Engineer: A histidine sits on one strand of our target, beside a patch of valine, isoleucine and proline. The target is a DRBM domain-containing protein from Agaricomycetes, possibly just one domain of it, and the binder is a nanobody.

Target: MDFDARIGTYTFKPWSPLWGYLPQINEWGRGQVQWHVARVGGPDHVPQFQAVPIWYGQPLVQYTCWGYTKKAAKESAARAMALSGHC

Starting nanobody: QVQLQESGGGLVQTGGSLRLSCKASGRPSDIEIAAWSRQAPGKQREFVASIFVGTGGTYYSGSVKGRFTVSRDNAKETVYLQMNDLKPEDSAVYYCAAFVRVRVGGERRFIDYWGRGTQVTVSS

Here is the predicted structure of the unmutated complex.
Amino acid sequence: MDFDARIGTYTFKPWSPLWGYLPQINEWGRGQVQWHVARVGGPDHVPQFQAVPIWYGQPLVQYTCWGYTKKAAKESAARAMALSGHC
Amino acid sequence: QVQLQESGGGLVQTGGSLRLSCKASGRPSDIEIAAWSRQAPGKQREFVASIFVGTGGTYYSGSVKGRFTVSRDNAKETVYLQMNDLKPEDSAVYYCAAFVRVRVGGERRFIDYWGRGTQVTVSS
């Protein structure tokens, strides 16, 4: 099933330092969301990471995000999914 | 800047095997993700398999996992789809796609390129 064809029904809690979008996307996905995370640039002391959500095996390239840590990149991509209206 | 050409399609009996190739030209070194999708008549295009060039990571739809294998060669110009234990429901036009990361005004995004497709027909 195409992710972007879904009409989302999940209610996300507002972001907080203790409760971000990444744990909520993982909860919504029930084990069907994986993350492809890799360093894609930057010097060793300021690396740049890319996170691509993998949903039922399909890379959701349209929700790819970047950050200075693996966690930050994943959190940004999870936010993009959560705000898409398709969860 | 990327051109994709699929080949290797054809007619095969149920239980048979085929190997599809996707040759990239133009700027093939810019490809970060390659993927296979397929479309049967009257159906929406569906994801089949993907490979991440930098890590070698592969991912599959549930319908093909265990039967199909995506890979790429050492030259990084050709991506393959090995299809084993083929079934009539695998009959479709198979498309190769490539995703290239670009920076536009400091903003990062992917641009997708698609081939014209190759027909796979699995007979009973």

How do they meet?

Analyst: Every structure and binding effect here is computed, not measured. Numbering the nanobody sequentially, its CDR2 covers that histidine, target His36, and the neighboring patch. Its CDR3 reaches target Gln48, Gln50, Val61, Thr64 and Trp66.

Engineer: What do F52Y, Y59N and F110M do together? In CDR2, Phe52 lies against target His36, Val52, Ile54 and Pro59, while Tyr59 hydrogen-bonds to His36 and contacts target Ile54 and Gly57. In CDR3, Phe110 meets target Gln50, Val61 and Thr64.

Analyst: The mutant underperforms badly in silico, with no reliable binding arrangement. Removing two rings and making another more polar may weaken nonpolar contact, but the effects can't be separated.

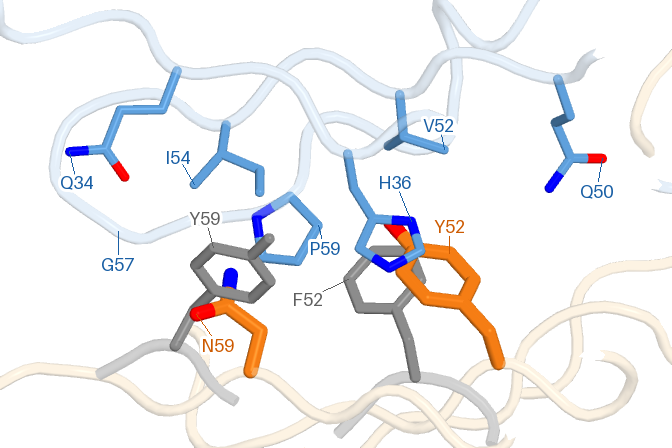
F52Y and Y59N near target His36, Val52, Ile54 and Pro59, with old side chains gray, new ones orange and target residues blue. These views use one predicted model apiece and draw its polar contacts as dashes; the text counts only contacts that most of the models share.

Engineer: Take F52Y with Y59R and I33V. Binder Ile33, in CDR1, only grazes target Val61.

Analyst: That is expected to hurt. The nanobody docks differently: its Tyr52 hydrogen-bonds to target Gln62 and the Pro59 backbone, its Arg59 forms salt bridges with target Asp2 and Asp4, and its Val33 meets target Val61. These polar contacts apparently don't repay leaving the original patch.

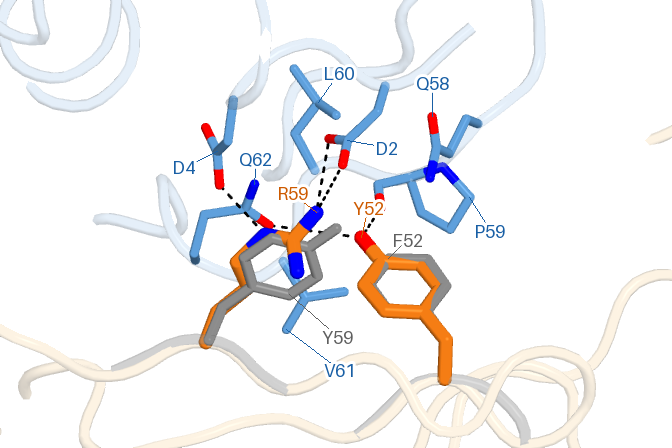
F52Y and Y59R near target Asp2, Asp4, Pro59 and Gln62, with the old binder laid onto the new pose.

Engineer: And F52I, F99Q and R108W? Besides Phe52, that replaces CDR3's Phe99, which rests on target Val61, and Arg108, which hydrogen-bonds to target Gln48 and lies against Trp66.

Analyst: It is expected to hurt severely, and no credible complex emerges. Lost aromatic surface or the lost arginine could each contribute.

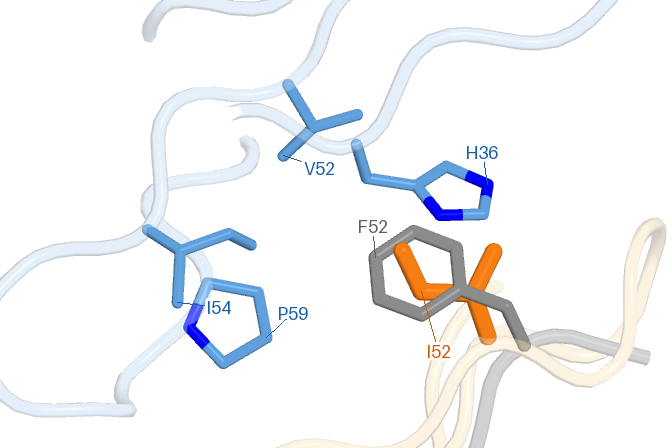
F52I beside target His36, Val52, Ile54 and Pro59.

Engineer: What about Y59T alone, replacing the tyrosine that touches target His36, Ile54 and Gly57?

Analyst: In silico it underperforms by a wide margin, leaving the docking uncertain. Threonine has a hydroxyl too, but is probably too short to span the surface the ring covers.

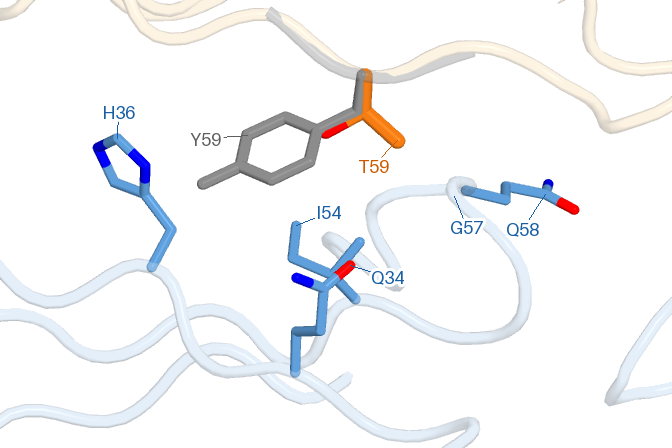
Y59T laid onto the earlier pose, near target His36, Ile54 and Gly57.

Engineer: Suppose Y59S comes with G57T. The binder's Gly57, in CDR2, just brushes target His36.

Analyst: The pair is expected to hurt greatly, again without a dependable pose. Serine plausibly shares threonine's lack of reach, though G57T may also matter.

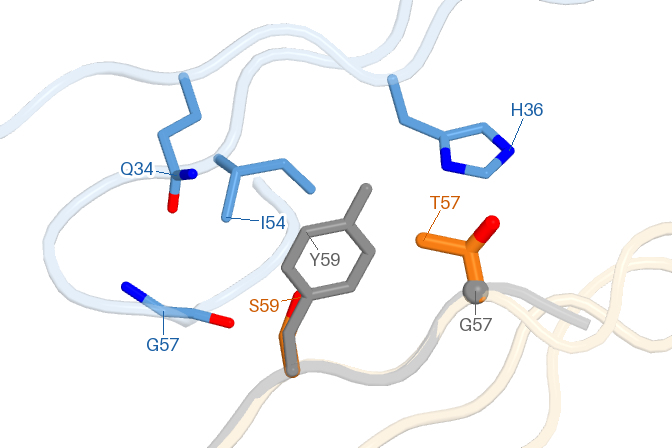
Y59S and G57T laid onto the earlier pose, near target Gln34, His36 and Ile54.

Engineer: How about Y59F and F110Y? One removes the hydroxyl from the ring by target His36, and the other adds one to the ring by target Gln50, Val61 and Thr64.

Analyst: This mutant heavily underperforms in silico and finds no convincing placement. Keeping both rings isn't enough, though which hydroxyl change is responsible stays open.

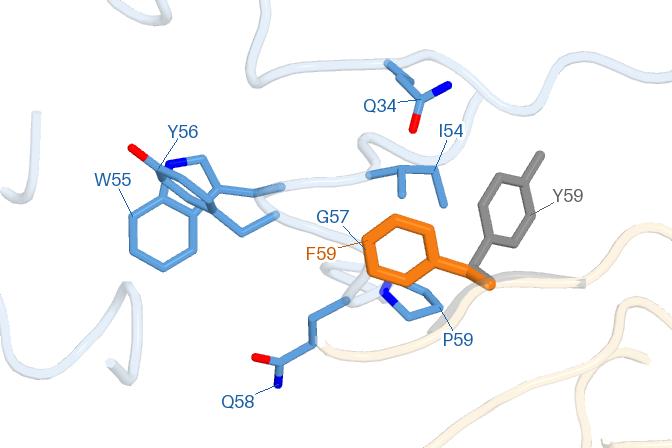
Y59F laid onto the earlier pose, near target Ile54, Gly57 and Pro59.

Engineer: Then consider F99H and F110L, replacing the CDR3 phenylalanines that share target Val61.

Analyst: They are expected to help, and both carry forward into the current lead. Binder His99 retains Val61, while Leu110 sits against target Thr64 and Trp66. Binder Tyr59 gains target Pro59, though Phe52 loses target Ile54 and framework Phe47 loses target Gly57. Smaller side chains may let CDR3 settle better, but neither mutation earns the credit alone.

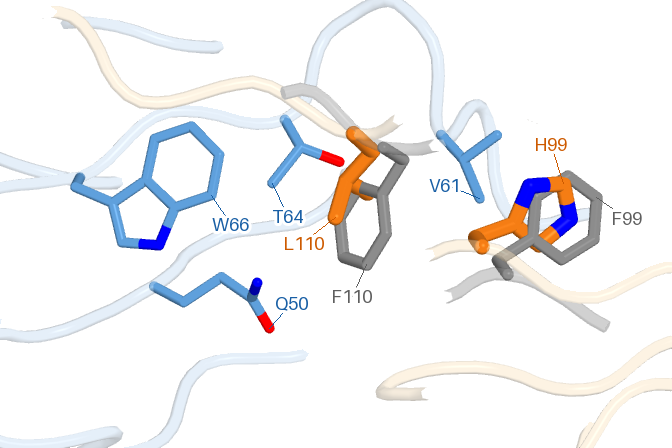
F110L and F99H beside target Gln50, Val61, Thr64 and Trp66.

Engineer: On that lead, what about Y59R with H99L? Binder Tyr59 now touches target His36, Ile54 and Pro59, and His99 touches target Val61.

Analyst: The combination falls far behind, underperforming in silico with no trustworthy pose. Arginine may suit that largely nonpolar spot poorly, but the leucine could be responsible too.

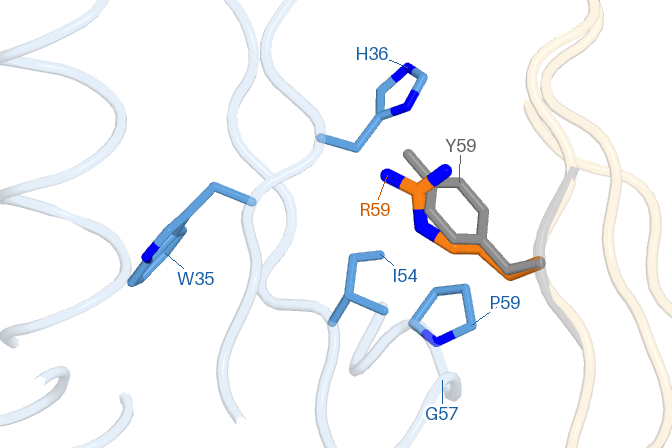
Y59R laid onto the earlier pose, near target His36, Ile54 and Pro59.

Engineer: And F52L by itself? Here binder Phe52 contacts target His36, Val52 and Pro59.

Analyst: It is expected to hurt a great deal, and the complex is left unresolved. Leucine is also hydrophobic, so the ring's size and flat shape probably matter.

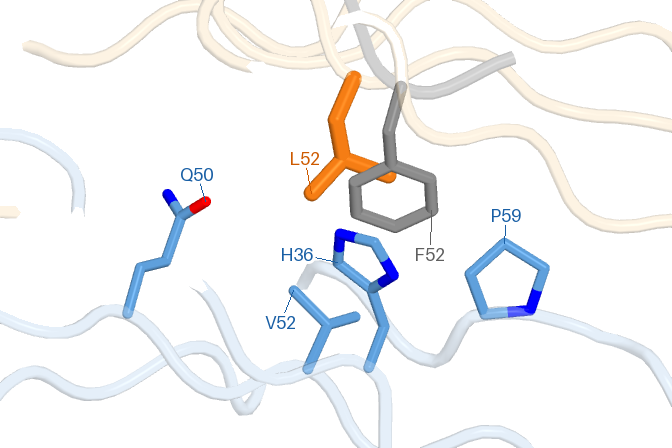
F52L beside target His36, Val52 and Pro59.

Engineer: What of G57A, R109K and D112S? Binder Gly57 skims target His36, CDR3's Arg109 skims target Trp66, and its Asp112 has no lasting target contact.

Analyst: This mutant outperforms the current lead in silico and replaces it. The new residues remain just as peripheral, so their contacts don't explain the gain. Binder Phe52 recovers target Ile54 and Leu110 gains target Val61, perhaps through altered loop shapes. Binder Tyr59 loses target Pro59 and its hydrogen bond to His36, so that bond seems dispensable.

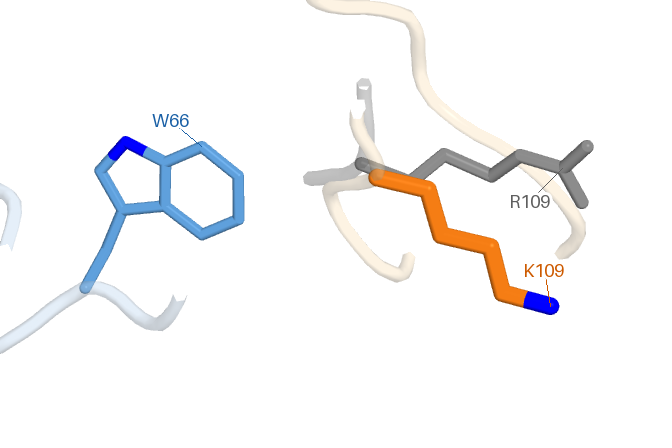
R109K beside target Trp66.

Engineer: Does R101K change anything? In the current lead, CDR3's Arg101 hydrogen-bonds to target Gln48 and lies along Trp66.

Analyst: It is expected to make little difference, and isn't kept. Lysine preserves both interactions, though binder Arg108 loses its bond to target Gln48. Either long, positive side chain seems to serve.

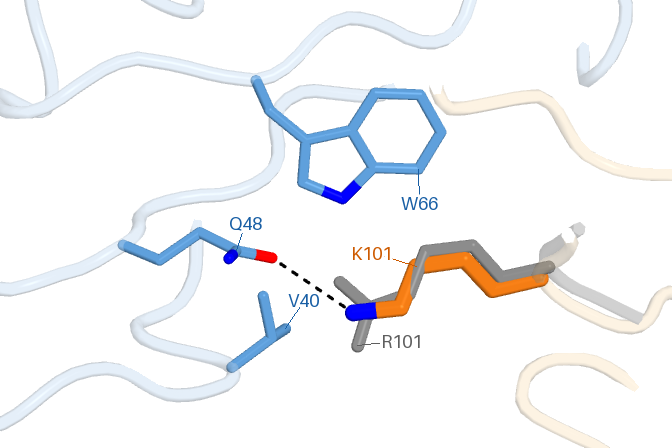
R101K beside target Val40, Gln48 and Trp66.

Engineer: How does F52L fare on this lead, where binder Phe52 reaches target Ile54 as well as His36, Val52 and Pro59?

Analyst: Once more it underperforms sharply in silico. Leucine holds on to His36 alone, and binder Ser50 loses target Pro59. Binder Ile33 and Tyr59 gain contacts without compensating, which suggests the ring is needed to bridge the patch.

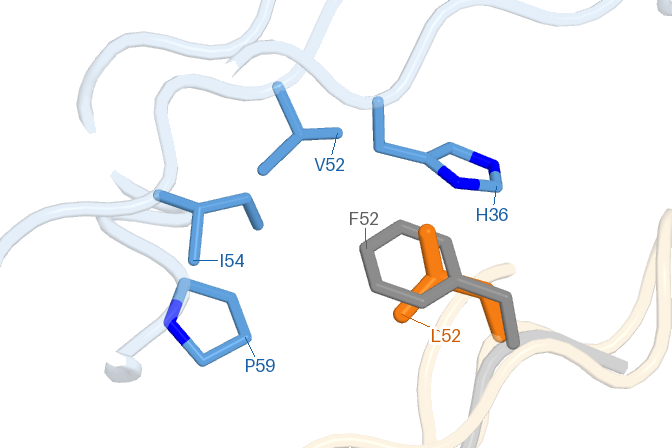
F52L beside target His36, Val52, Ile54 and Pro59.

Engineer: What if I33V and Y59R come without F52Y? Binder Ile33 lightly touches target Val52 and Val61, and Tyr59 rests on target His36 and Ile54.

Analyst: In silico they roughly tie with the current lead, which stays. The pose shifts, with binder Arg59 pairing with target Asp2 and Asp4 and touching Gln62, and Val33 meeting target Val61. Arginine seems able to support a different arrangement, with no predicted advantage.

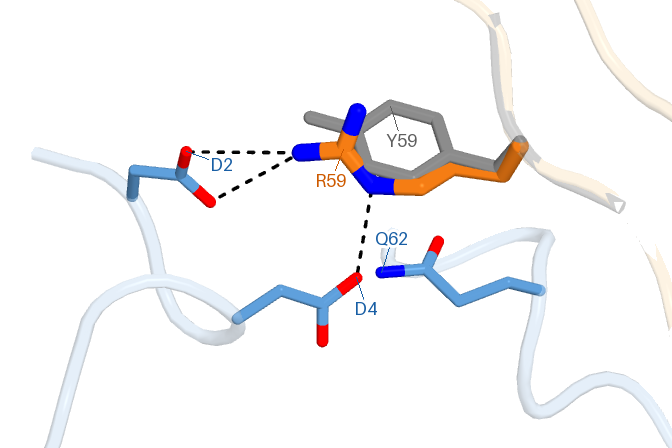
Y59R near target Asp2, Asp4 and Gln62, with the old binder laid onto the new pose.

Engineer: And F52V with L110Q? Alongside Phe52, that changes the leucine against target Val61, Thr64 and Trp66.

Analyst: Together they are expected to hurt badly, and no firm pose remains. Valine covers even less than leucine at position 52, and glutamine puts a polar group at a mostly nonpolar contact. Either could be costly.

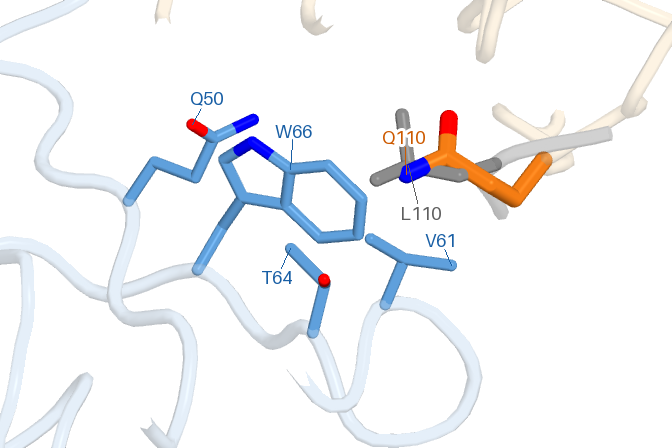
L110Q laid onto the earlier pose, near target Val61, Thr64 and Trp66.

Engineer: Consider E32Y, I33T and R101V. CDR1's Glu32 hydrogen-bonds to target Gln50, Ile33 grazes target Val52 and Val61, and Arg101 engages target Gln48 and Trp66.

Analyst: The trio underperforms in silico. Binder Tyr32 contacts target Gln50 and hydrogen-bonds to Thr64, while Thr33 scarcely reaches target Val61. Binder Val101 keeps target Trp66 but cannot bond to Gln48. In CDR2, Thr55 loses its bond to target His36 and Phe52 loses target Ile54, though Tyr59 regains its bond. The losses presumably outweigh the gains.

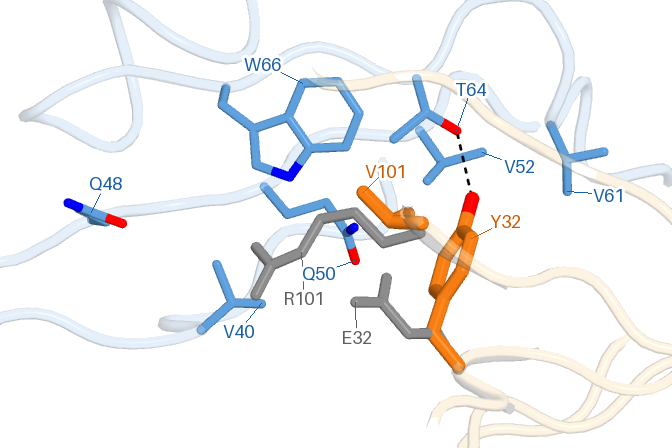
E32Y and R101V near target Gln48, Gln50, Thr64 and Trp66.

Engineer: What about E32A alone, removing the glutamate bonded to target Gln50?

Analyst: It is expected to help, and joins the current lead. Alanine hardly touches Gln50, but binder Arg101 now hydrogen-bonds to it and contacts target Val40. Binder Tyr59 regains target Pro59, while Arg108 loses its bond to target Gln48 and Leu110 loses target Val61. Trimming the glutamate probably frees Gln50 for the arginine.

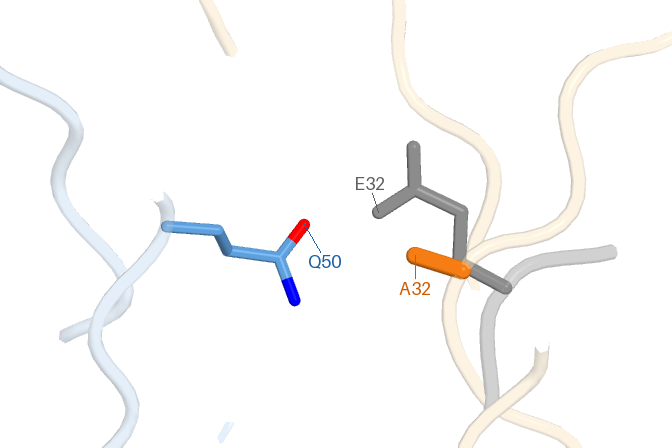
E32A beside target Gln50.

Engineer: How do S50R, R101F and L110W do? CDR2's Ser50 brushes target Pro59, Arg101 engages target Val40, Gln50 and Trp66, and Leu110 meets target Thr64 and Trp66.

Analyst: The mutant underperforms drastically in silico and has no believable docking. The bulky replacements may crowd the interface, and phenylalanine cannot supply arginine's hydrogen bond.

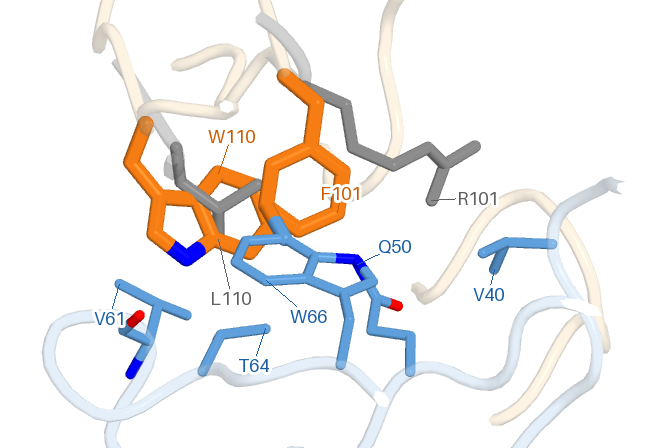
L110W and R101F near target Val40, Gln50, Thr64 and Trp66.

Engineer: And S50I with R101S, replacing the same serine by target Pro59 and the same arginine?

Analyst: That pairing is expected to hurt. Binder Ile50 rests against target Pro59 and Arg108 regains its bond to target Gln48, but Ser101 loses target Val40 and Gln50 and only skims Trp66. At target His36, binder Thr55 loses its bond and Tyr59 its contact. Serine is probably too short, though the isoleucine may also disturb CDR2.

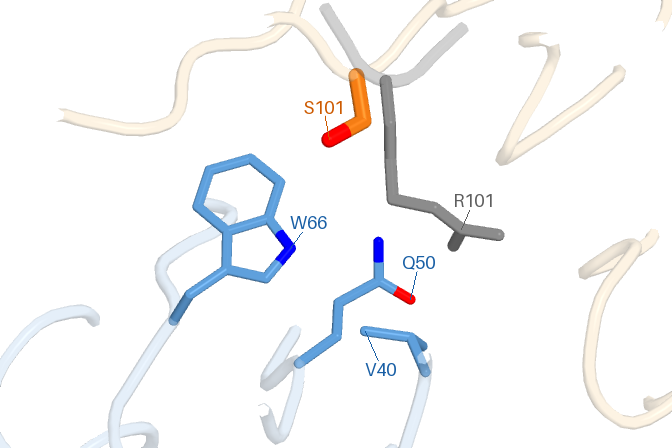
R101S beside target Val40, Gln50 and Trp66.

Engineer: Which design comes out best overall?

Analyst: The one carrying E32A, G57A, F99H, R109K, F110L and D112S. It far outperforms the start in silico, with a confidently predicted interface.

Final nanobody: QVQLQESGGGLVQTGGSLRLSCKASGRPSDIAIAAWSRQAPGKQREFVASIFVGTGATYYSGSVKGRFTVSRDNAKETVYLQMNDLKPEDSAVYYCAAHVRVRVGGERKLISYWGRGTQVTVSS

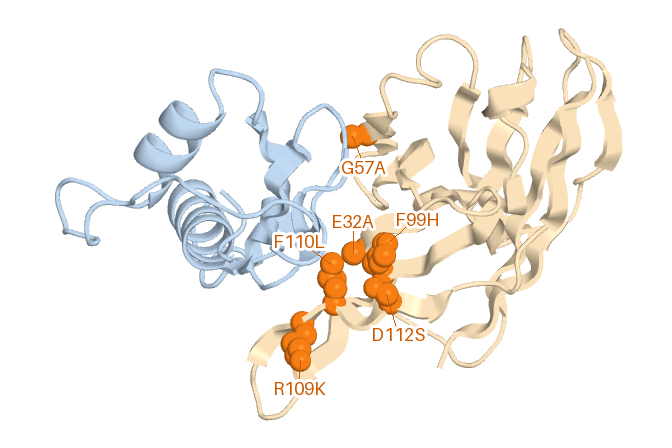
The final complex, with the target pale blue, the binder pale orange and side chains that differ from the start as orange spheres.

Engineer: So what does this target want from a binder?

Analyst: The predictions favor aromatic cover over target His36, Val52, Ile54 and Pro59, supplied by binder Phe52 and Tyr59. Binder Thr55 adds a hydrogen bond to that histidine, and Phe47 rests on target Gln58 and Pro59.

Around target Trp66, they favor a long, positive side chain at binder position 101, with a small residue at 32 that appears to leave it room to reach target Gln50. Binder Arg108 and Leu110 also lie against that tryptophan, while Ile33 and His99 cover target Val61. His99 and Leu110 are supported only as a pair.

The predictions argue most clearly against losing the ring at binder position 52 or putting a short side chain at 59. Less certainly, since these come with other mutations, they disfavor short or aromatic residues at 101, and glutamine or bulkier rings at 110.